Target: DUF4250 domain-containing protein, from Gammaproteobacteria.

Target sequence (residues cited without a prefix): MLSKNNIDTIDINILISVVNMKLRNDYRSLETLCSSFEIDQQCLITRLAKEGYVYDEEHKHFYHPEK

Starting antibody Fv (heavy chain H:, light chain L:, each numbered sequentially): VH: QVQLVQSGAEVKKPGASVKVSCKASGYTFTRYRINWVRQATGQGLEWMGWIDPRDGGTGYAQKFQGRVTMTRNTSISTAYMELSSLRSEDTAVYYCARGGPGGLNLALVYWGQGTTVTVSS VL: QSVLTQPPSVSAAPGQKVTISCSGSSSNFEVLVISWYQQLPGTAPKLLIYDDKQRLSGIPDRFSGSKSGTSATLGITGLQTGDEADYYCGTLYYNGRPSWVFGGGTKLTVL

Structure prediction before any mutation:
């Protein structure tokens, strides 16, 4: 389960899948998702960006430009 | 291999607009945002905004909101930055820049050569 | 404060070492990822260091980066006259939406 305690250690494929699912189904913004799980927004974005994922604010998902 | 080639120098009068182009090559243009950064003589780097060439979405720095328009033409792999209502303090070199792949997307890896815009009365 | 702060200038003699600091007052500075850029006179900025401490391919190992607490540092050893340039730190910052933030720049003089 997504939490502030596992954001740096959760498998990247699980992290991206869960975050995008929550944004699609449960939350209207990255800000509300992060506050609900007590996750630092900068930390989440940085973790995903280090793996090549970029946040699309208009469509509310993370995607990988090279995939 | 990745290259960003910008349009030539411009001289404008106060109140006019300027449109700078940035032609990309060596990669799939629609996959990476293009950032615009300017630098007045003897001053630091100032981020203006980005455009996502995939859908034309933009994000502008608050300072330029209302004066800047960023567009692109995907058929010729070119991004544009237009700045309106020019003033003398808009005299600067304007750069386009792109992030790198993977973890390098947290750095501006590729830079255009810069376009000097001079606003003089 | 979300602004990155750099000293306006530093100087040292050829062959010596210099450090250039980049600091933020944000409580979240430690989660920011810092990149460093060299700008030689009349040229576009050139990426030196990404991910706080990783040298871009082709950058000499006398350039180094580090980050701890509320500060990041660019170190340059074996100074050469060709190192005279402006140096910038930068980060991709998220405060409601993504934006690039740069420090004010540091002029390095080798004398």
């Amino acid at each position: 389960m997504l939490s502030k305690n596992n954001i740096d250690t959760i498998d990247i494929n699980i992290l991206i899948s869960v975050v995008n699912m929550k944004l699609r189904n449960d939350y209207r913004s990255l800000e509300t998702l992060c506050s609900s799980f007590e996750i630092d927004q900068q930390c989440l974005i940085t973790r995903l960006a280090k793996e090549g994922y970029v946040y699309d604010e208009e469509h509310k998902h993370f995607y990988h430009p090279e995939k | 291999q990745v290259q960003l080639v910008q349009s030539g120098a411009e001289v404008k009068k106060p109140g006019a607009s300027v449109k700078v182009s940035c032609k990309a090559s060596g990669y799939t243009f629609t996959r990476y945002r293009i950032n615009w950064v300017r630098q007045a003589t003897g001053q630091g780097l100032e981020w203006m905004g980005w455009i996502d060439p995939r859908d034309g979405g933009t994000g502008y720095a608050q300072k330029f909101q209302g004066r800047v328009t960023m567009t692109r033409n995907t058929s010729i792999s070119t991004a544009y930055m237009e700045l309106s209502s020019l003033r003398s303090e808009d005299t600067a070199v304007y750069y386009c820049a792109r992030g790198g792949p993977g973890g390098l997307n947290l750095a501006l890896v590729y830079w255009g050569q810069g376009t000097t815009v001079t606003v003089s009365s | 404060q979300s602004v990155l702060t750099q000293p306006p200038s530093v100087s040292a003699a050829p062959g010596q070492k210099v450090t250039i600091s980049c600091s933020g007052s944000s409580s979240n500075f430690e989660v920011l990822v810092i990149s460093w850029y060299q700008q030689l006179p009349g040229t576009a900025p050139k990426l030196l260091i990404y991910d706080d401490k990783q040298r871009l391919s082709g950058i000499p190992d006398r350039f180094s980066g580090s980050k701890s607490g509320t500060s990041a540092t660019l170190g340059i050893t074996g100074l050469q006259t060709g190192d005279e340039a402006d140096y910038y730190c930068g980060t991709l910052y998220y405060n409601g939406r993504p934006s690039w933030v740069f420090g004010g720049g540091t002029k390095l003089t080798v004398l």

All structures and binding effects described here were computed, and none was measured in an experiment.

## Design 1: H:L106E and L:L32Y

The predicted outcome of H:L106E with L:L32Y was a large loss of binding. H:L106 in CDR-H3 had packed against A49 and K50, and L:L32 in CDR-L1 against Q42. The variant could not be placed reliably on the target. Putting a charge where leucine had packed may have been costly, but the two swaps were not separated.

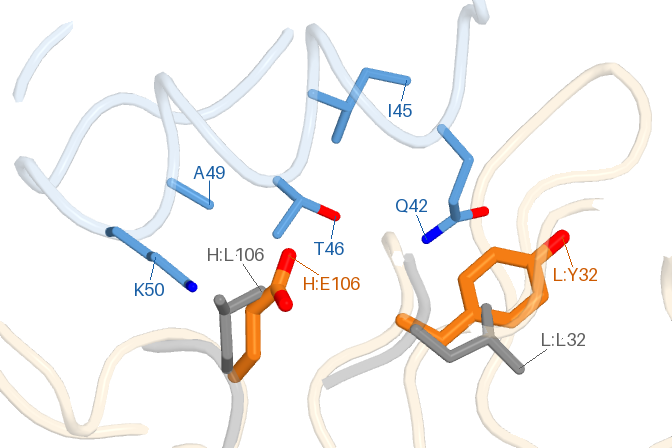
H:L106E and L:L32Y laid onto the earlier pose near Q42, A49 and K50, with old side chains gray, new ones orange and target residues blue. Only one of the repeated predictions is pictured each time, with dashes for its possible hydrogen bonds; some don't hold up in repeat predictions, and the text doesn't count them.

## Design 2: H:R54I

Under H:R54I, interaction with the target was predicted to be disfavoured relative to the starting design. This CDR-H2 arginine had formed a salt bridge with D56 and rested against Y63. Isoleucine is shorter and cannot pair with a carboxylate, which probably explained the loss, although the variant's binding geometry was uncertain.

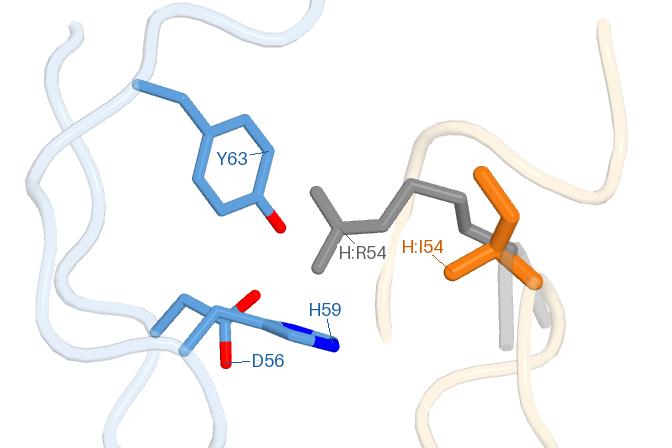
H:R54I beside target residues D56, H59 and Y63.

## Design 3: H:R31T and H:R33E

In modelled binding, H:R31T with H:R33E was a large step backward from the starting design. In CDR-H1, H:R31 had lain against P65 and paired with E66, while H:R33 had hydrogen-bonded to the Y55 backbone. No dependable pose emerged. Removing two positive charges and adding a negative one plausibly suited this acidic surface poorly.

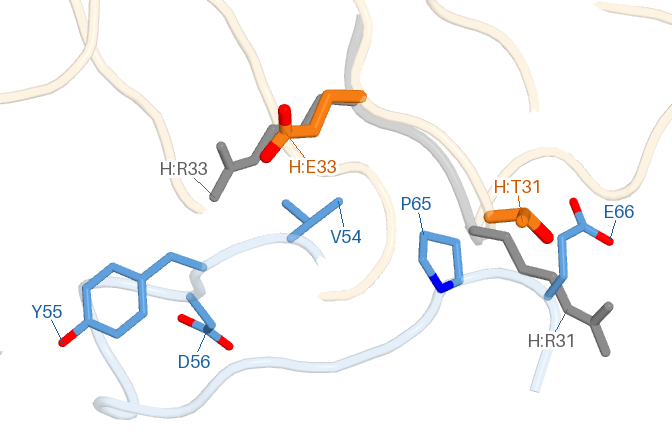
H:R31T and H:R33E laid onto the earlier pose near Y55, D56, P65 and E66.

## Design 4: H:G103R and L:V31F

Once H:G103R and L:V31F were introduced, the predicted interaction strengthened greatly, and this became the best design so far. In CDR-L1, valine had contacted only Q42, whereas phenylalanine covered D40, Q42 and C43 and made a backbone hydrogen bond to T46. In CDR-H3, glycine had grazed A49 and K50, and arginine now lay against K50 despite their like charges. The added packing may have outweighed both that repulsion and the loss of the hydrogen bond from L:N28 to D40.

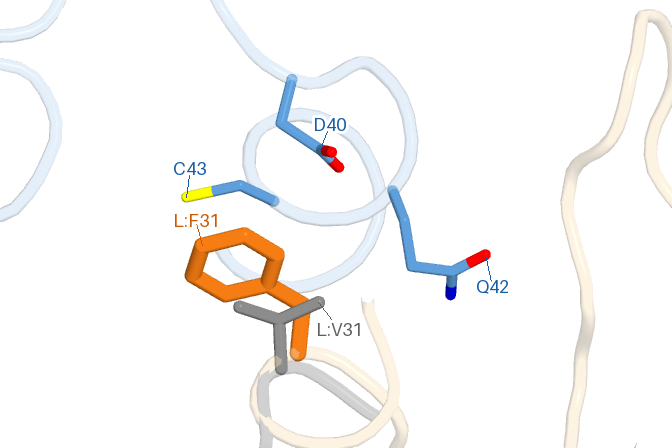
L:V31F beside target residues D40, Q42 and C43.

## Design 5: L:N28Y and L:L32K

With L:N28Y and L:L32K, both in CDR-L1, the modelled complex seemed more loosely bound than design 4. L:N28 had skimmed D40 and Q42, and tyrosine found no lasting contact. L:K32 met Q42 as leucine had. Hydrogen bonds from the L:L92 backbone to Q42 and from L:Y94 to E31 disappeared, perhaps costing more than was gained by new bonds from H:R31 to the P65 backbone and H:R33 to E57.

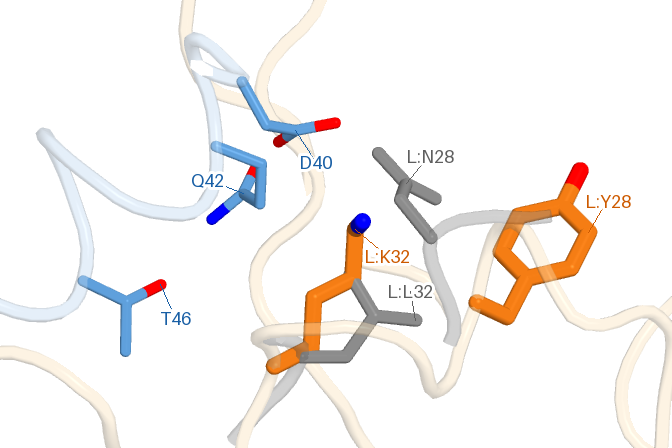
L:N28Y and L:L32K near target residues D40, Q42 and T46.

## Design 6: H:R31S

The computed outcome of H:R31S was a loss of binding against design 4. Arginine had packed against P65 and formed a salt bridge with E66, while serine hardly reached either. The position appeared to need a side chain large enough to span the gap.

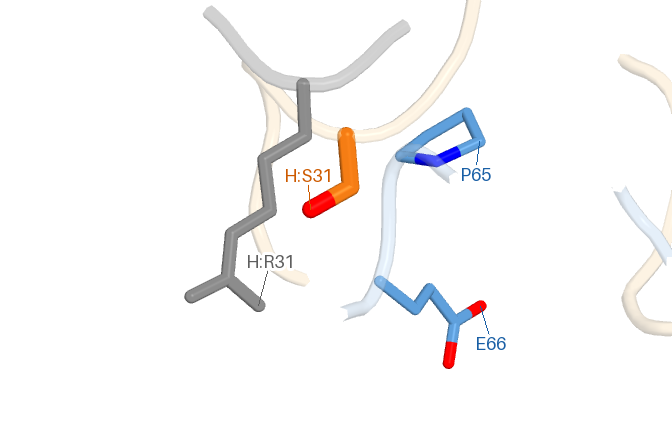
H:R31S beside target residues P65 and E66.

## Design 7: L:F31H and L:V33A

Under L:F31H and L:V33A, binding was predicted to be favoured over design 4, and both CDR-L1 swaps were carried forward. Histidine kept all of phenylalanine's contacts. Valine had brushed T46 and K50, and alanine brushed only T46. Elsewhere, H:N105 shifted its packing from A49 to G52 and hydrogen-bonded to the Y53 backbone, while L:Y94 gained contact with Y55. The benefit may have come from this resettling of neighbouring loops.

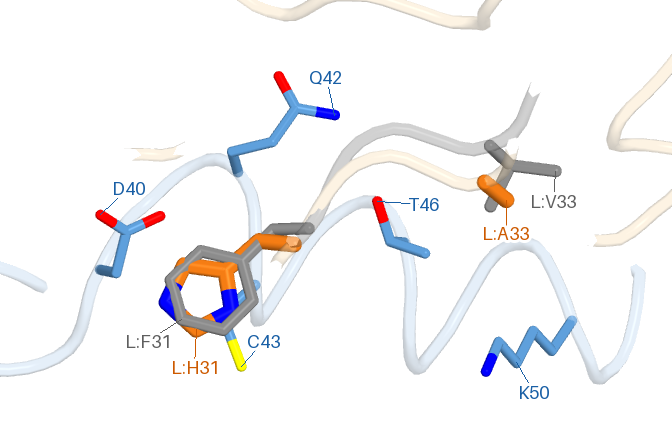
L:F31H and L:V33A near target residues D40, Q42, C43, T46 and K50.

## Design 8: H:R103N

In predicted binding, H:R103N was a step backward from design 7. The CDR-H3 arginine had made only glancing contact with K50 in that design, whereas asparagine packed against it. These contacts did not explain the decline.

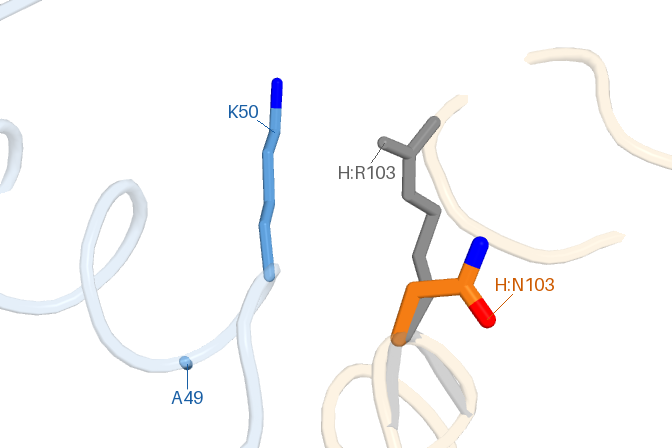
H:R103N beside target residues A49 and K50.

## Design 9: H:R103Q

Once H:R103Q was introduced into design 7, the computed interaction weakened. Glutamine, like arginine, only grazed K50. Since both neutral amides fared worse, arginine's charge or length may have mattered in a way these contacts did not show.

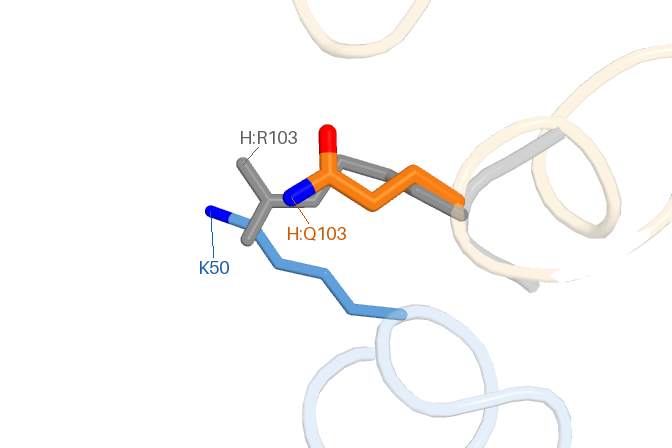
H:R103Q beside target residue K50.

## Design 10: H:G102Q and L:D51Q

With H:G102Q and L:D51Q, the modelled complex seemed far more loosely bound than design 7. L:D51 in CDR-L2 had formed a salt bridge with K50, which glutamine merely rested against. In CDR-H3, H:G102 had skirted A49 through G52, and its replacement hydrogen-bonded to target H64. H:N105 traded its Y53 backbone bond for contacts with A49 and G52, and L:Y94 left Y55. The lost charge pair, the loss of glycine's flexibility, or both could have been responsible.

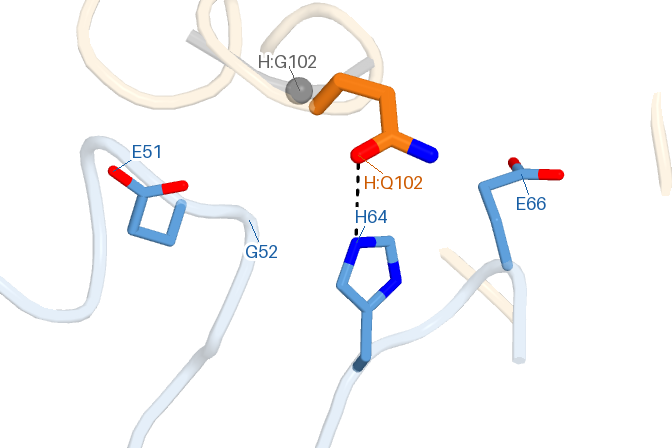
H:G102Q near target residues E51, G52, H64 and E66.

## Design 11: L:P98N

The predicted outcome of L:P98N was an improvement on design 7, making this the best design so far. The CDR-L3 proline had simply leaned on Y55. Asparagine hydrogen-bonded to the Y55 backbone and engaged E57 through both its side chain and its backbone. Proline has no hydrogen-bond donor, so supplying donors probably helped at this polar site.

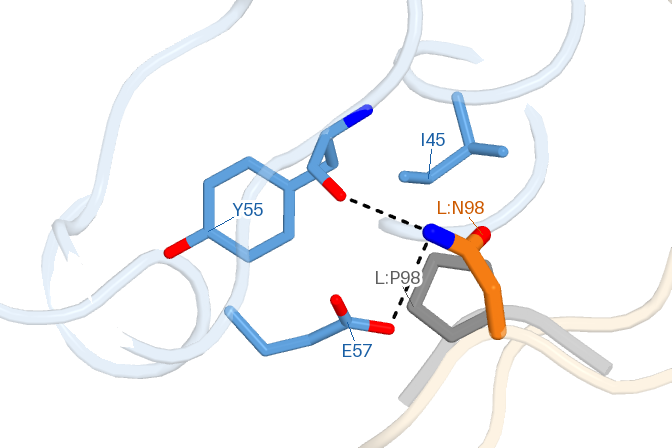
L:P98N beside target residues I45, Y55 and E57.

## Design 12: H:R33K and H:L106I

Under H:R33K and H:L106I, computed binding was disfavoured relative to design 11. Lysine kept the Y55 backbone bond but lost arginine's salt bridge with E57, perhaps because a single amine bridges two partners less easily than a broad guanidinium group. Isoleucine still met A49 and K50. L:D51 gained packing against K50, but H:R103 lost a salt bridge it had made with E51, another possible contributor.

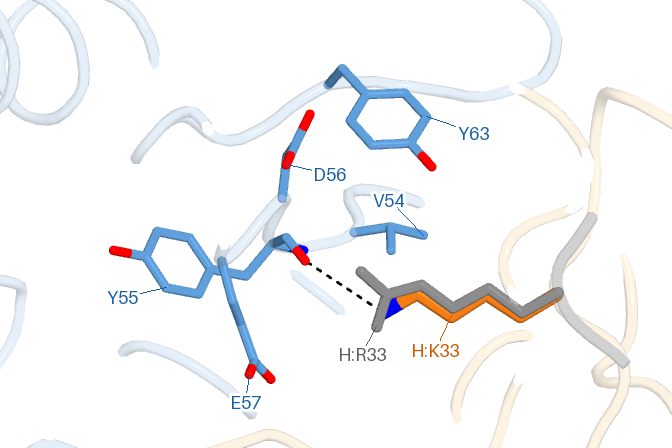
H:R33K near target residues Y55, D56 and E57.

## Design 13: H:R31Y and L:N98M

In modelled binding, H:R31Y with L:N98M was neither a clear gain nor a clear loss, so design 11 was retained. Tyrosine lay against P65 and E66 without arginine's salt bridge. Methionine kept the backbone bond to E57 and replaced asparagine's other bonds with packing against I45, Y55 and E57. This packing may have offset the missing bonds, along with contacts lost by H:Y32, H:W50 and H:R103.

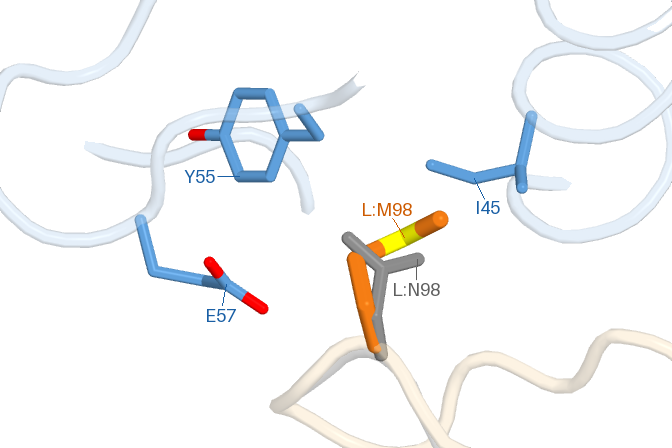
L:N98M beside target residues I45, Y55 and E57.

## Design 14: L:L92I and L:Y93F

Once L:L92I and L:Y93F were introduced into CDR-L3 of design 11, the predicted interaction weakened. L:I92 preserved the backbone bond to Q42, and L:F93 stayed as marginal to Q42 as tyrosine had been. Although L:D51 gained packing against K50, H:N105 and L:N98 lost their bonds to the backbones of Y53 and Y55, respectively, suggesting an indirect effect on loop placement.

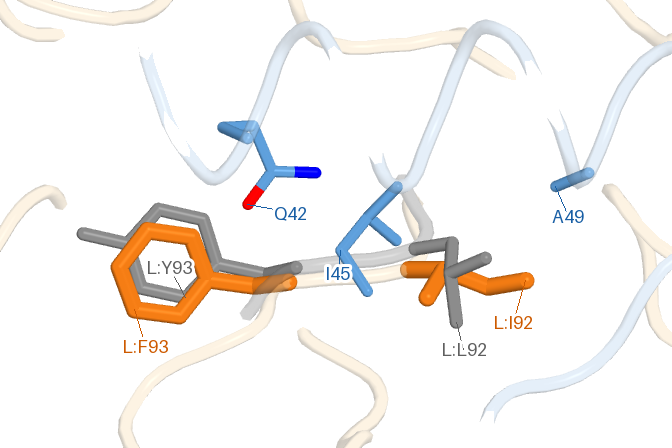
L:L92I and L:Y93F near target residues Q42, I45 and A49.

## Design 15: H:D55N and L:L32F

With H:D55N and L:L32F, the modelled complex seemed about as tightly bound as design 11, and neither swap was kept. In CDR-H2, aspartate had grazed target H59, and asparagine only skimmed D56, E58 and H59. Phenylalanine met Q42 as leucine had, and L:L92 gained contact with I45. The largely preserved contacts were consistent with the level result.

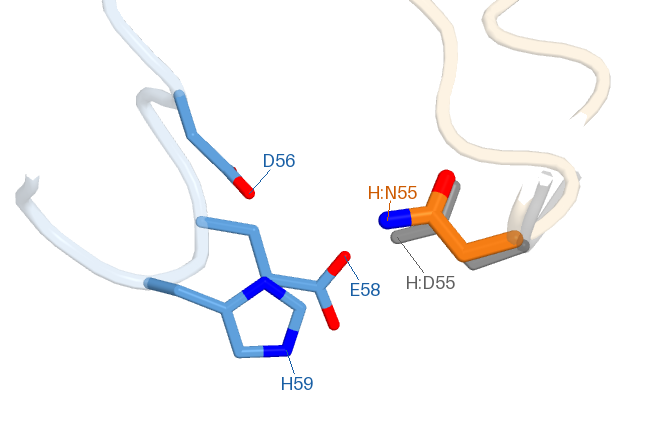
H:D55N beside target residues D56, E58 and H59.

## Design 16: H:G102E and L:H31R

The computed outcome of H:G102E with L:H31R was a loss against design 11. Arginine retained histidine's contacts and added a salt bridge with D40. Glutamate hydrogen-bonded to target H64, where glycine had only brushed A49, K50 and G52, and H:R54 gained a bond to Y63. However, H:R103 lost its salt bridge with E51. An acidic side chain in place of glycine may have disturbed CDR-H3, though neither swap was tested alone.

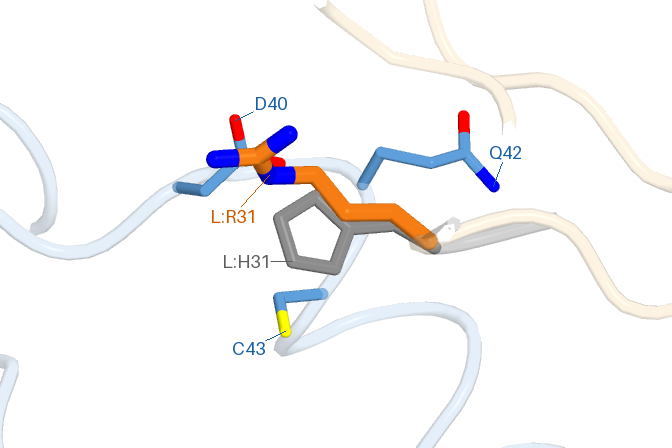
L:H31R beside target residues D40, Q42 and C43.

## The highest-ranked design

Design 11 ranked highest, with predicted binding far better than the start and a confidently modelled interface. It carried H:G103R, L:V31H, L:V33A and L:P98N.

Final sequence: VH: QVQLVQSGAEVKKPGASVKVSCKASGYTFTRYRINWVRQATGQGLEWMGWIDPRDGGTGYAQKFQGRVTMTRNTSISTAYMELSSLRSEDTAVYYCARGGPGRLNLALVYWGQGTTVTVSS VL: QSVLTQPPSVSAAPGQKVTISCSGSSSNFEHLAISWYQQLPGTAPKLLIYDDKQRLSGIPDRFSGSKSGTSATLGITGLQTGDEADYYCGTLYYNGRNSWVFGGGTKLTVL

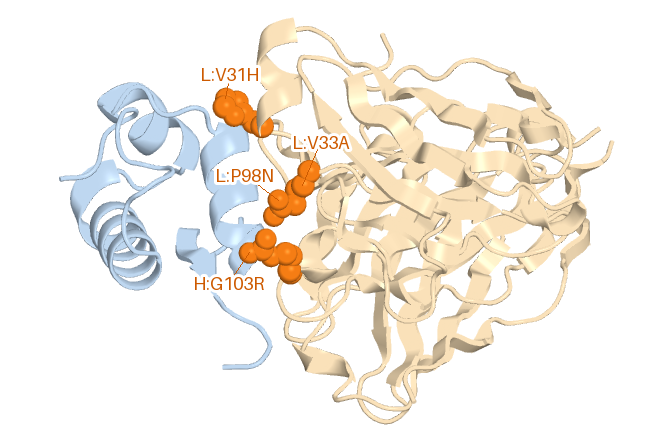
The whole final complex, with the target pale blue, the binder pale orange and side chains that differ from the start as orange spheres.

## What this target wants from a binder

The predictions favoured arginines facing the target's acidic residues: H:R54 at D56, H:R33 at E57, H:R103 at E51 and H:R31 at E66. At the last of these, reach may have mattered more than charge, since tyrosine was tolerated in a paired swap. Around A49 and K50, the preferred designs kept the nonpolar H:L106 and acidic L:D51, with H:N105 bonding to the target backbone.

On the light chain, the predictions favoured a ring such as L:H31 over D40, Q42 and C43, together with the small L:A33. L:Y94 packed broadly around I45 and Y55. L:N98 supplied hydrogen bonds to Y55 and E57, although methionine also appeared workable there.

The predictions argued against shortening or neutralising the arginines without replacing their contacts. On the weaker evidence of paired swaps, they also disfavoured acids in place of H:R33 or H:L106, larger residues at H:G102, and neutralising L:D51. Even conservative swaps, or ones that added a salt bridge, could lower predicted binding when bonds elsewhere gave way.